# Tuning a minibinder against a DUF2141 protein from Algibacter mikhailovii

The surface this binder covered was mostly loop, with exposed hydrophobic side chains and backbone groups open to hydrogen bonding, plus a few neighboring strand residues. It belongs to a DUF2141 domain-containing protein from Algibacter mikhailovii, and the sequence may represent just one domain. All structures and outcomes here were computed, not measured.

Target: MNLFIKITVLFMFLVALNEKQEAKTFDIKVIVKNAESDKGKMFFGLHDNEDDFLKKEVRGEIELISKNTSSTIFKNVPVGTYAISVFHDENDNGQLDTNSFGIPNESYGCSNNARGFMGPPKWKNAKFELRDKNLTLTIDL

Starting binder, 80 residues: MNFYQWDFEEIFERRKDSMTRSELREFAFLFKEQQVRMLPRRNQGRFEDYFDRTLDENGGEFTREEILEIFEYFKDLKRQ

Structure prediction before any mutation:
């Protein structure tokens, strides 16, 4: 087998491996700790871009709280860059309540436990990579 | 859910002249509770001490000017 044929076979093998890897998905388990109570529900949002961060999730899950803890699994998530937002809807009205100042009353959190300097957290501090394995993330309220 | 569009300084500048004494106190405590962990650990105690002294000097109240000073000291401690 001459050198040209060997290079061509190697290239075709690498392309096939690359195609299989590009189709991969992984699960993201999210554990939220230190909820103030077990009342109401925990809302989980998965975001895949900066412009929609904290505004519009691409996937959402709603879970009960037990022993001040809640969790969910985002299954079959394509490889990529994401951020997670959560909030504890303690009064069960389906919304993140704000006080009279327009600042959230209810507990909320983000991936990497990102917090905002004088404002809401930013995508750059909350984002994480989903690459080659299932993830488990913990968010402290 | 949309829970993003707020900024402590922007809200205070817009609302400060209409805030009651009770609302000024509530706002100051909300700021401290949400923001102190944004400081380097070495400066968190310094901020809390400043906050507590300011509160004590006014008998458990905050003036609008003191809240503005709290913002500036907080920003200074963040830069250190």
């Amino acid at each position: 087998m001459n050198l040209f044929i060997k290079i061509t076979v190697l290239f075709m093998f690498l392309v096939a491996l690359n195609e299989k890897q590009e189709a991969k998905t992984f699960d993201i388990k999210v554990i939220v700790k230190n909820a103030e109570s077990d009342k109401g529900k925990m809302f989980f949002g998965l975001h895949d871009n900066e412009d929609d961060f904290l505004k519009k999730e691409v996937r959402g899950e709603i879970e009960l709280i037990s022993k001040n803890t809640s969790s969910t699994i985002f299954k079959n998530v394509p490889v990529g860059t994401y951020a997670i937002s959560v909030f504890h809807d303690e009064n069960d009205n389906g919304q993140l309540d704000t006080n009279s100042f327009g600042i959230p009353n209810e507990s909320y959190g983000c991936s990497n436990n990102a917090r905002g300097f004088m404002g809401p957290p930013k995508w750059k501090n909350a984002k994480f990579e989903l690459r080659d394995k299932n993830l488990t993330l913990t968010i402290d309220l | 859910m949309n829970f993003y569009q707020w900024d402590f300084e922007e809200i205070f500048e817009r609302r400060k002249d209409s805030m009651t004494r009770s609302e000024l106190r509530e706002f100051a405590f909300l700021f401290k509770e949400q923001q102190v962990r944004m400081l380097p650990r070495r400066n968190q105690g310094r901020f809390e001490d400043y906050f507590d002294r300011t509160l004590d000097e006014n008998g458990g109240e905050f003036t609008r000017e003191e809240i503005l000073e709290i913002f500036e000291y907080f920003k200074d401690l963040k830069r250190q």

At the start, the binder's N-terminal loop lay against target L54, L96, P104 and Y108, while its helices gathered around target F101, I103, F117 and M118. Each trial applied swaps to the best design so far, called the reference. Residues belong to the binder unless marked as the target's.

## 1. W6Y/Q34H/M38V/E61N

With W6Y/Q34H/M38V/E61N, predicted association with the target improved, and this became the reference. Y6 kept the tryptophan's packing on target I103, P104, G119 and P120, and added a hydrogen bond to target Y108. Where Q34 had only grazed the surface, H34 packed on target I103 and Y108 and hydrogen-bonded to the target's P104 backbone. V38 stayed against target R115 and F117, and position 61 made no lasting contact. The new hydrogen bonds plausibly helped, though no swap was isolated.

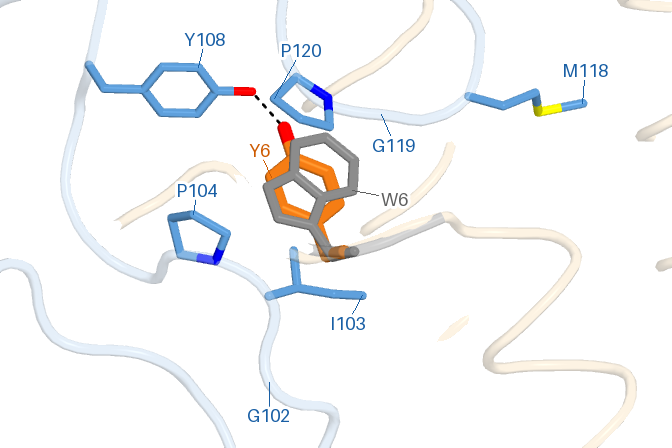
W6Y near target I103, P104, Y108 and P120, with the old side chain gray, the new one orange and target residues blue. Here and below, any dashes link polar atoms that lie close in one sampled model; only those that persist from model to model count as bonds in the text.

## 2. I11T/Q35A

I11T/Q35A presumably made the binder inferior to the reference in predicted binding. I11 in helix 1 had packed on target F101 and I103, whereas the smaller, polar threonine only brushed the former. Q35 in helix 2 had lain against target M118 and hydrogen-bonded to the backbone of target G116 and M118. Alanine lacks both the reach and the amide, and it lost contact.

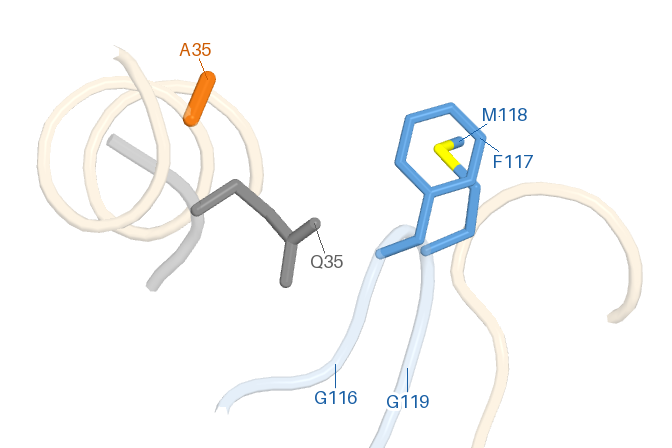
Q35A beside target G116, F117 and M118.

## 3. F27W/Q35N

Predicted binding strength for F27W/Q35N was far lower than for the reference. No reliable pose emerged, so the new contacts could not be read. Tryptophan may have been too bulky where F27 met target F101, or asparagine, one carbon shorter than glutamine, may have fallen short of the target backbone.

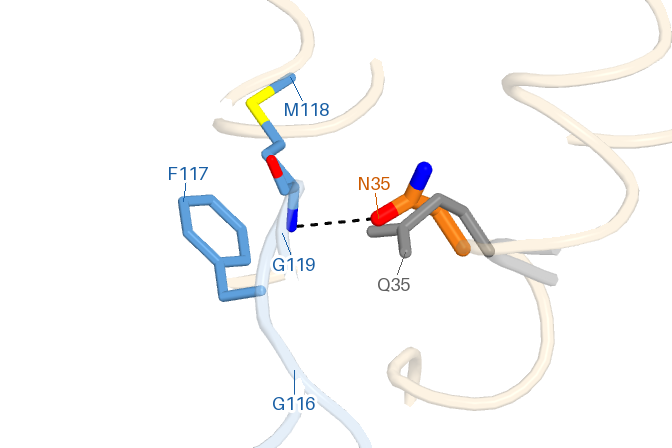
Q35N with target G116, F117 and M118.

## 4. Y4F/E26Y

Relative to the reference, Y4F/E26Y was predicted to disfavor complex formation. In the N-terminal loop, Y4 had rested on target L54 and K55, but F4 moved to target T98. Y26 kept the glutamate's contact with target F101, added target N99 and hydrogen-bonded to target N105. Those extra contacts brought no net gain, perhaps because position 4 had shifted.

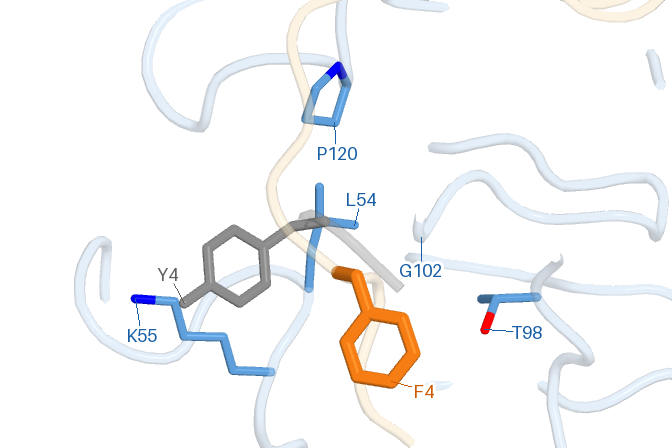
Y4F among target L54, K55 and T98.

## 5. F3Y/F8L

F3Y/F8L loosened the binder's predicted grip considerably. F3 had packed on target L54, L96 and Y108. Y3 stayed on target L54, gaining a backbone hydrogen bond there, but traded the other partners for target S85 and F87, possibly because a hydroxyl suited the original site poorly. L8 kept the same contacts as F8 with target I103 and M118, though with a smaller side chain.

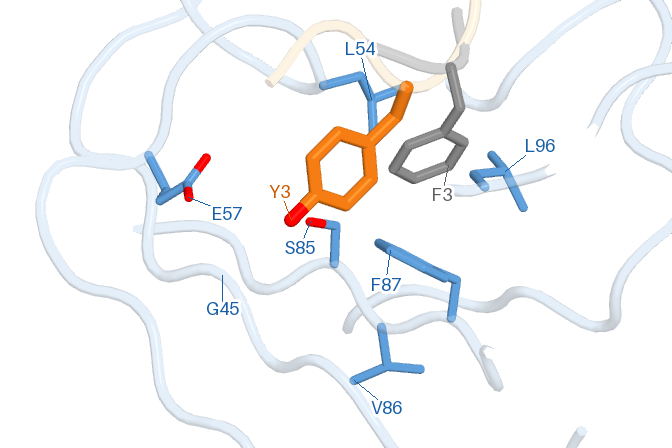
F3Y near target L54, S85, F87 and L96.

## 6. F31I/Q35I

With F31I/Q35I, predicted association deteriorated sharply, and the binder found no dependable placement. Both original helix 2 residues had touched target M118. Isoleucine offers neither an aromatic face nor a hydrogen-bonding amide, so either swap could have been responsible.

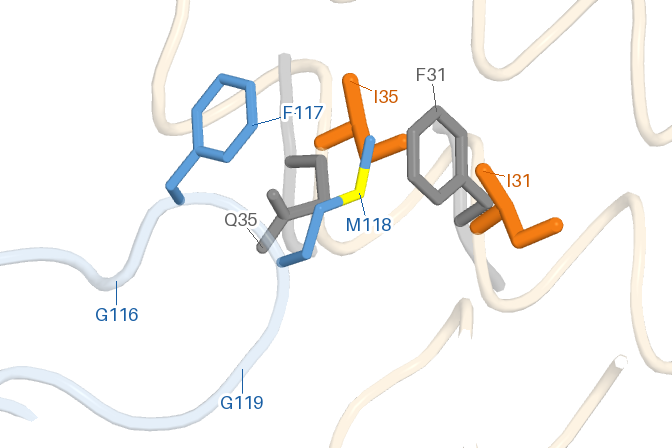
Q35I and F31I beside target G116, F117 and M118.

## 7. E23F/F31I

E23F/F31I left the binder far inferior to the reference in modelled binding. Position 23 only skimmed target F101 with either side chain, while I31 lost the phenylalanine's contact with target M118. Since Q35 was intact this time, suspicion fell on F31I, although E23F could have contributed.

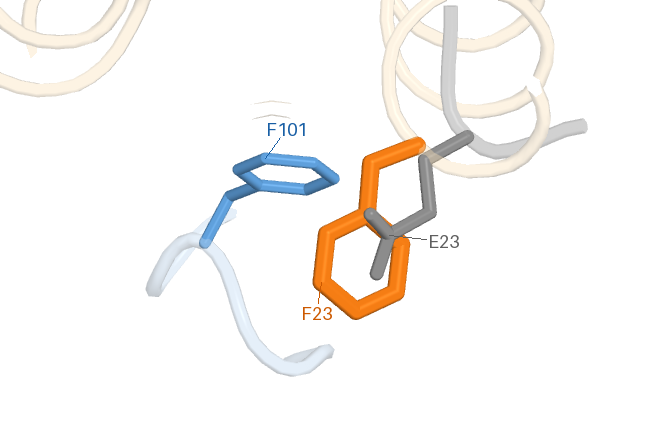
E23F next to target F101.

## 8. N2D/Y4V/E26Y/V38P

Computed binding strength for N2D/Y4V/E26Y/V38P was much lower than for the reference, with no trustworthy pose to inspect. N2 and Y4 had touched target K55, E26 target F101, and V38 target R115 and F117. Proline lacks a backbone NH and may have disturbed helix 2, but the swaps could not be separated.

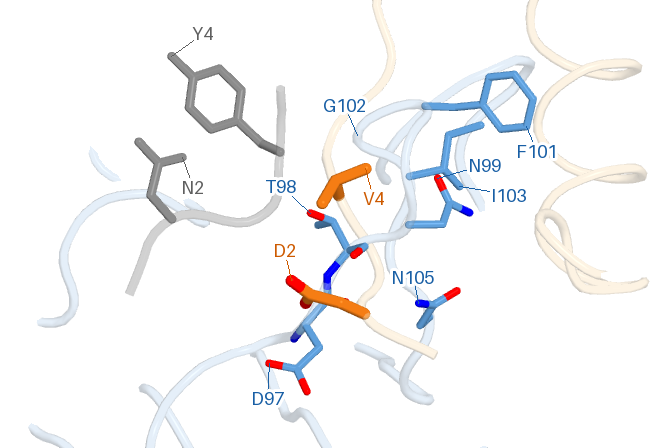
Y4V and N2D, overlaid on the reference pose, with target T98, N99, F101 and G102.

## 9. F29L/E33R

Relative to the reference, F29L/E33R was predicted to favor complex formation, and both swaps were carried forward. Neither helix 2 position had been in steady contact, and L29 remained that way. R33 formed a salt bridge with target E36 and a hydrogen bond to the target's N105 backbone. A long, positive side chain reaching an acidic partner was the likeliest explanation.

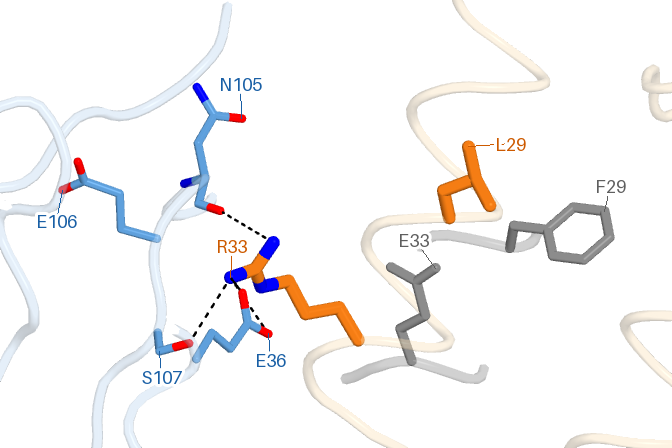
E33R and F29L with target E36, N105, E106 and S107.

## 10. E9K/L30Q/Q35M/F74M

E9K/L30Q/Q35M/F74M greatly loosened the modelled grip. K9 only grazed target M118, and polar Q30 gave up the leucine's packing on target F101 and I103. M35 touched target F117 but lost the glutamine's backbone hydrogen bonds. In helix 4, M74 kept target F117 and let go of target M118. The R33 salt bridge also disappeared, so the losses were widely spread.

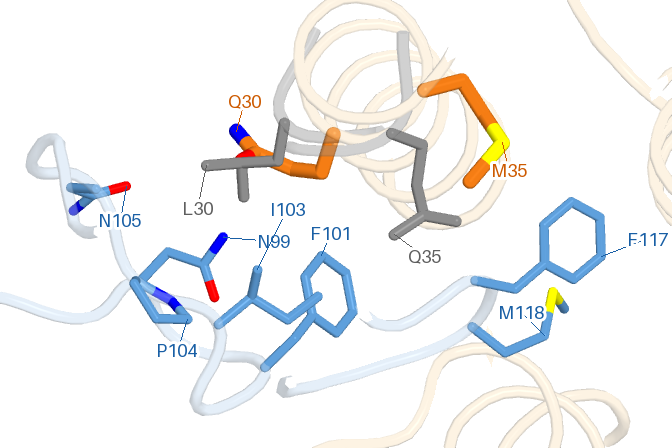
L30Q and Q35M near target F101, I103, F117 and M118.

## 11. F8M/L30W

With F8M/L30W, predicted association deteriorated markedly. M8 retained the contacts with target I103 and M118, but W30 exchanged target F101 for target N99 while staying on target I103. I11 also came off target F101, and the R33 salt bridge broke. The large indole may have displaced its neighbors, though losing the ring at position 8 could also have mattered.

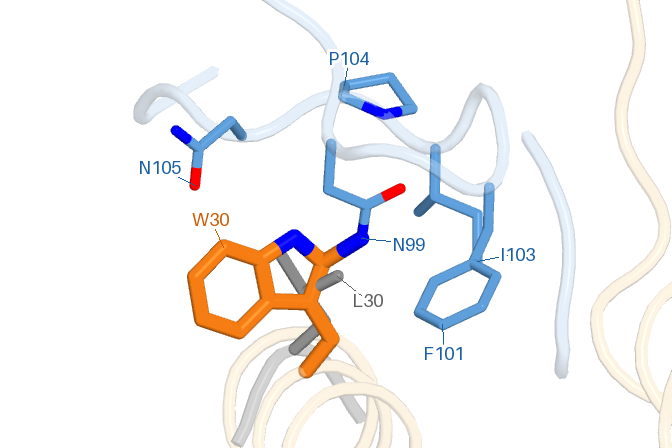
L30W among target N99, F101 and I103.

## 12. Y6W/V38L

Y6W/V38L made the binder far inferior to the reference in predicted binding. Restoring tryptophan preserved the packing around target P104 and P120 but removed position 6's hydrogen bond to target Y108. L38 touched target R115 and F117, as valine had. This suggested a role for the tyrosine hydroxyl, without clearing the larger leucine.

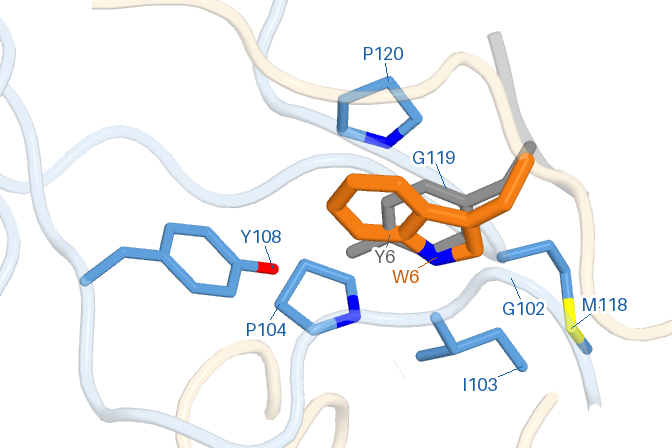
Y6W beside target I103, P104, Y108 and P120.

## 13. E26A/K75I

Predicted binding strength for E26A/K75I was about level with the reference, so neither swap was kept. A26 lost contact with target F101, while I75 took over the lysine's packing on target F117 and M118. Unless the effects cancelled, neither original charge was important.

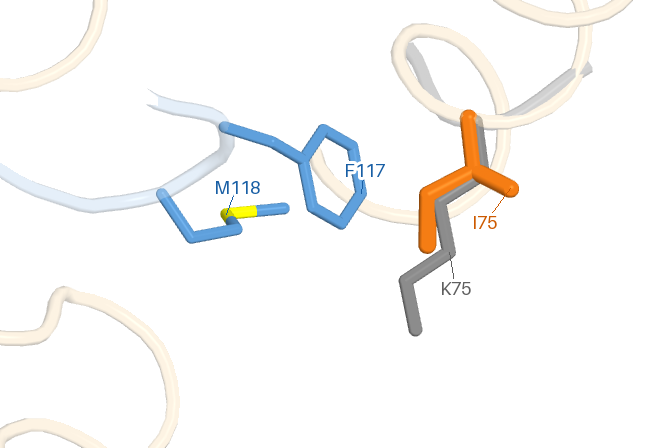
K75I against target F117 and M118.

## 14. Y4N/K78Y

Relative to the reference, Y4N/K78Y favored complex formation in the predictions, and it became the new reference. Y4 had by now been touching only target K55, whereas N4 also reached target L54. In helix 4, Y78 replaced lysine against target F117. An aromatic ring may have suited that phenylalanine better, but the contacts changed too little to assign credit.

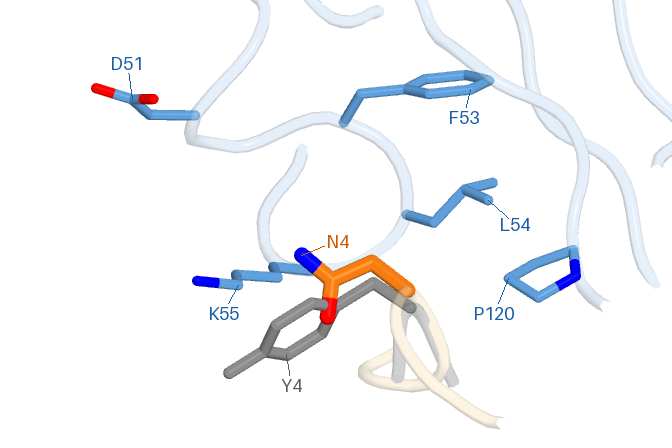
Y4N near target F53, L54 and K55.

## 15. R33E/R37Y

R33E/R37Y loosened the predicted grip. Returning to glutamate erased the salt bridge with target E36 and the hydrogen bond to target N105, while Y37 packed on target R115 as arginine had. This mirrored trial 9 and strengthened the case for a positive charge at position 33.

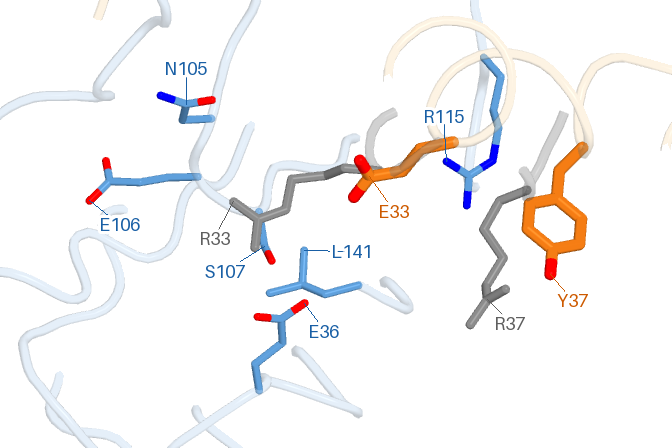
R37Y and R33E with target E36, N105 and R115.

## 16. Y6F/D7F

With Y6F/D7F, computed association deteriorated steeply. F6 kept the tyrosine's packing but could not hydrogen-bond to target Y108. F7 lay on target P120, where aspartate had only brushed target M118. The missing hydroxyl was again a plausible cause, although the loop may also have tolerated F7 poorly.

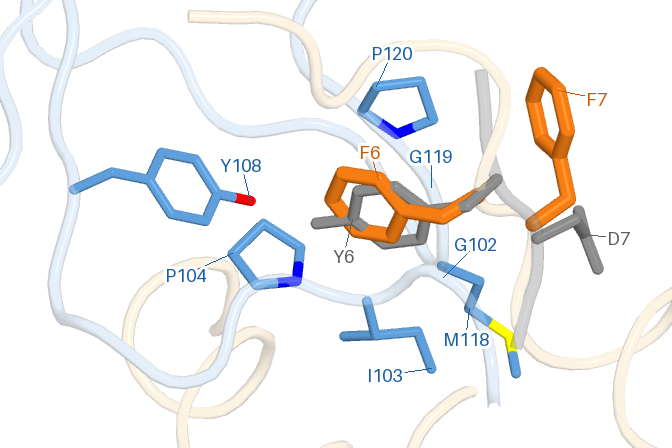
Y6F and D7F near target P104, Y108, M118 and P120.

## 17. R15V/Q35V

R15V/Q35V left the binder far inferior to the reference in expected binding. R15 in helix 1 had packed on target F101 and hydrogen-bonded to the target's S100 backbone. Neither valine kept a steady contact, probably being too short and nonpolar. H34 switched its backbone partner from target P104 to target G116 and F117, and the R33 salt bridge was lost.

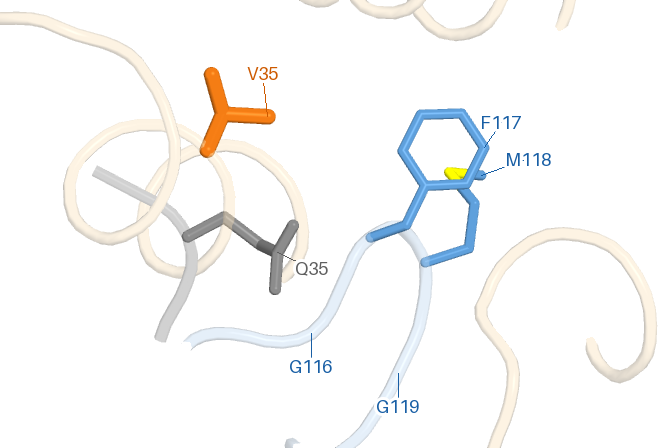
Q35V beside target G116, F117 and M118.

## 18. F3W/R15I

Modelled binding strength for F3W/R15I was lower than for the reference. W3 kept the phenylalanine's contacts with target L54, L96, P104 and Y108. I15 still packed on target F101 but gave up the hydrogen bond to target S100. That was the visible loss, though a poorer tryptophan fit remained possible.

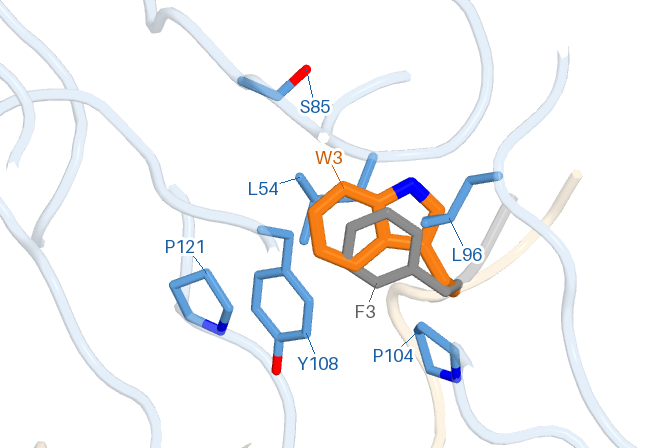
F3W among target L54, L96, P104 and Y108.

## 19. Y6T/M19S

Relative to the reference, Y6T/M19S was predicted to disfavor complex formation. T6 merely brushed target P120, losing the ring's packing and the hydrogen bond to target Y108. S19, in the loop after helix 1, scarcely reached target F101, which methionine had covered. N4 made new hydrogen bonds to the backbone of target F101 and G102, apparently without making up for the smaller side chains.

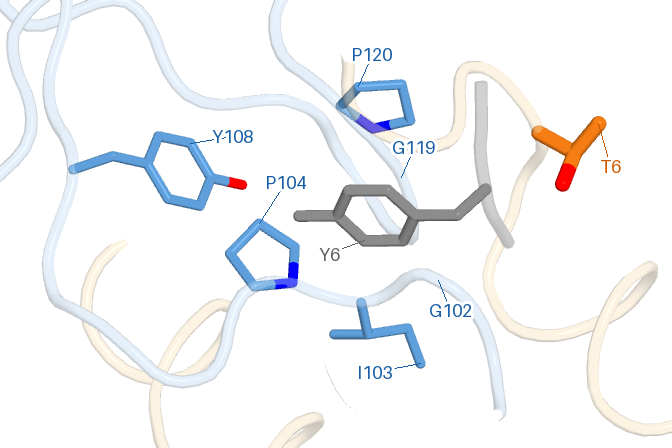
Y6T near target I103, P104, Y108 and P120.

## What this target wants from a binder

The best design came from trial 14 and carried Y4N/W6Y/F29L/E33R/Q34H/M38V/E61N/K78Y. Its predicted binding was far better than the starting design's, with a confidently modelled interface.

Final binder: MNFNQYDFEEIFERRKDSMTRSELREFALLFKRHQVRVLPRRNQGRFEDYFDRTLDENGGNFTREEILEIFEYFKDLYRQ

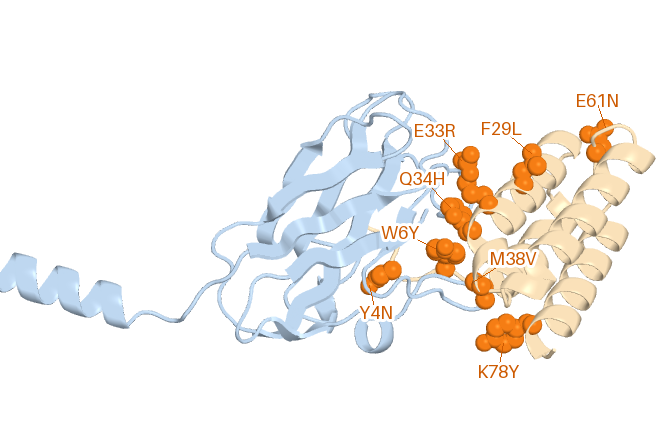
The final complex, with the target pale blue, the binder pale orange and side chains that differ from the start as orange spheres.

The predictions favored hydrophobic cover over the target's exposed loops. F8, F31, F71, F74 and Y78 surrounded target F117 and M118, while I11, M19, F27 and L30 covered target F101, with I11 and L30 also on target I103. In the N-terminal loop, phenylalanine was preferred at position 3, against target L54 and L96.

They also favored polar groups with the right reach: tyrosine at 6 for target Y108, arginine at 33 for target E36, and R15, H34 and Q35 for the target's backbone. Every variant that replaced Q35, or Y6 once it was installed, fared worse. Positions 26 and 75 looked more forgiving.

The changes to avoid, by these predictions, were removing those hydrogen-bonding groups, shrinking the hydrophobic side chains, putting tryptophan at 27 or 30, and putting proline at 38. Swaps always came in groups, so each single-position preference remains an inference.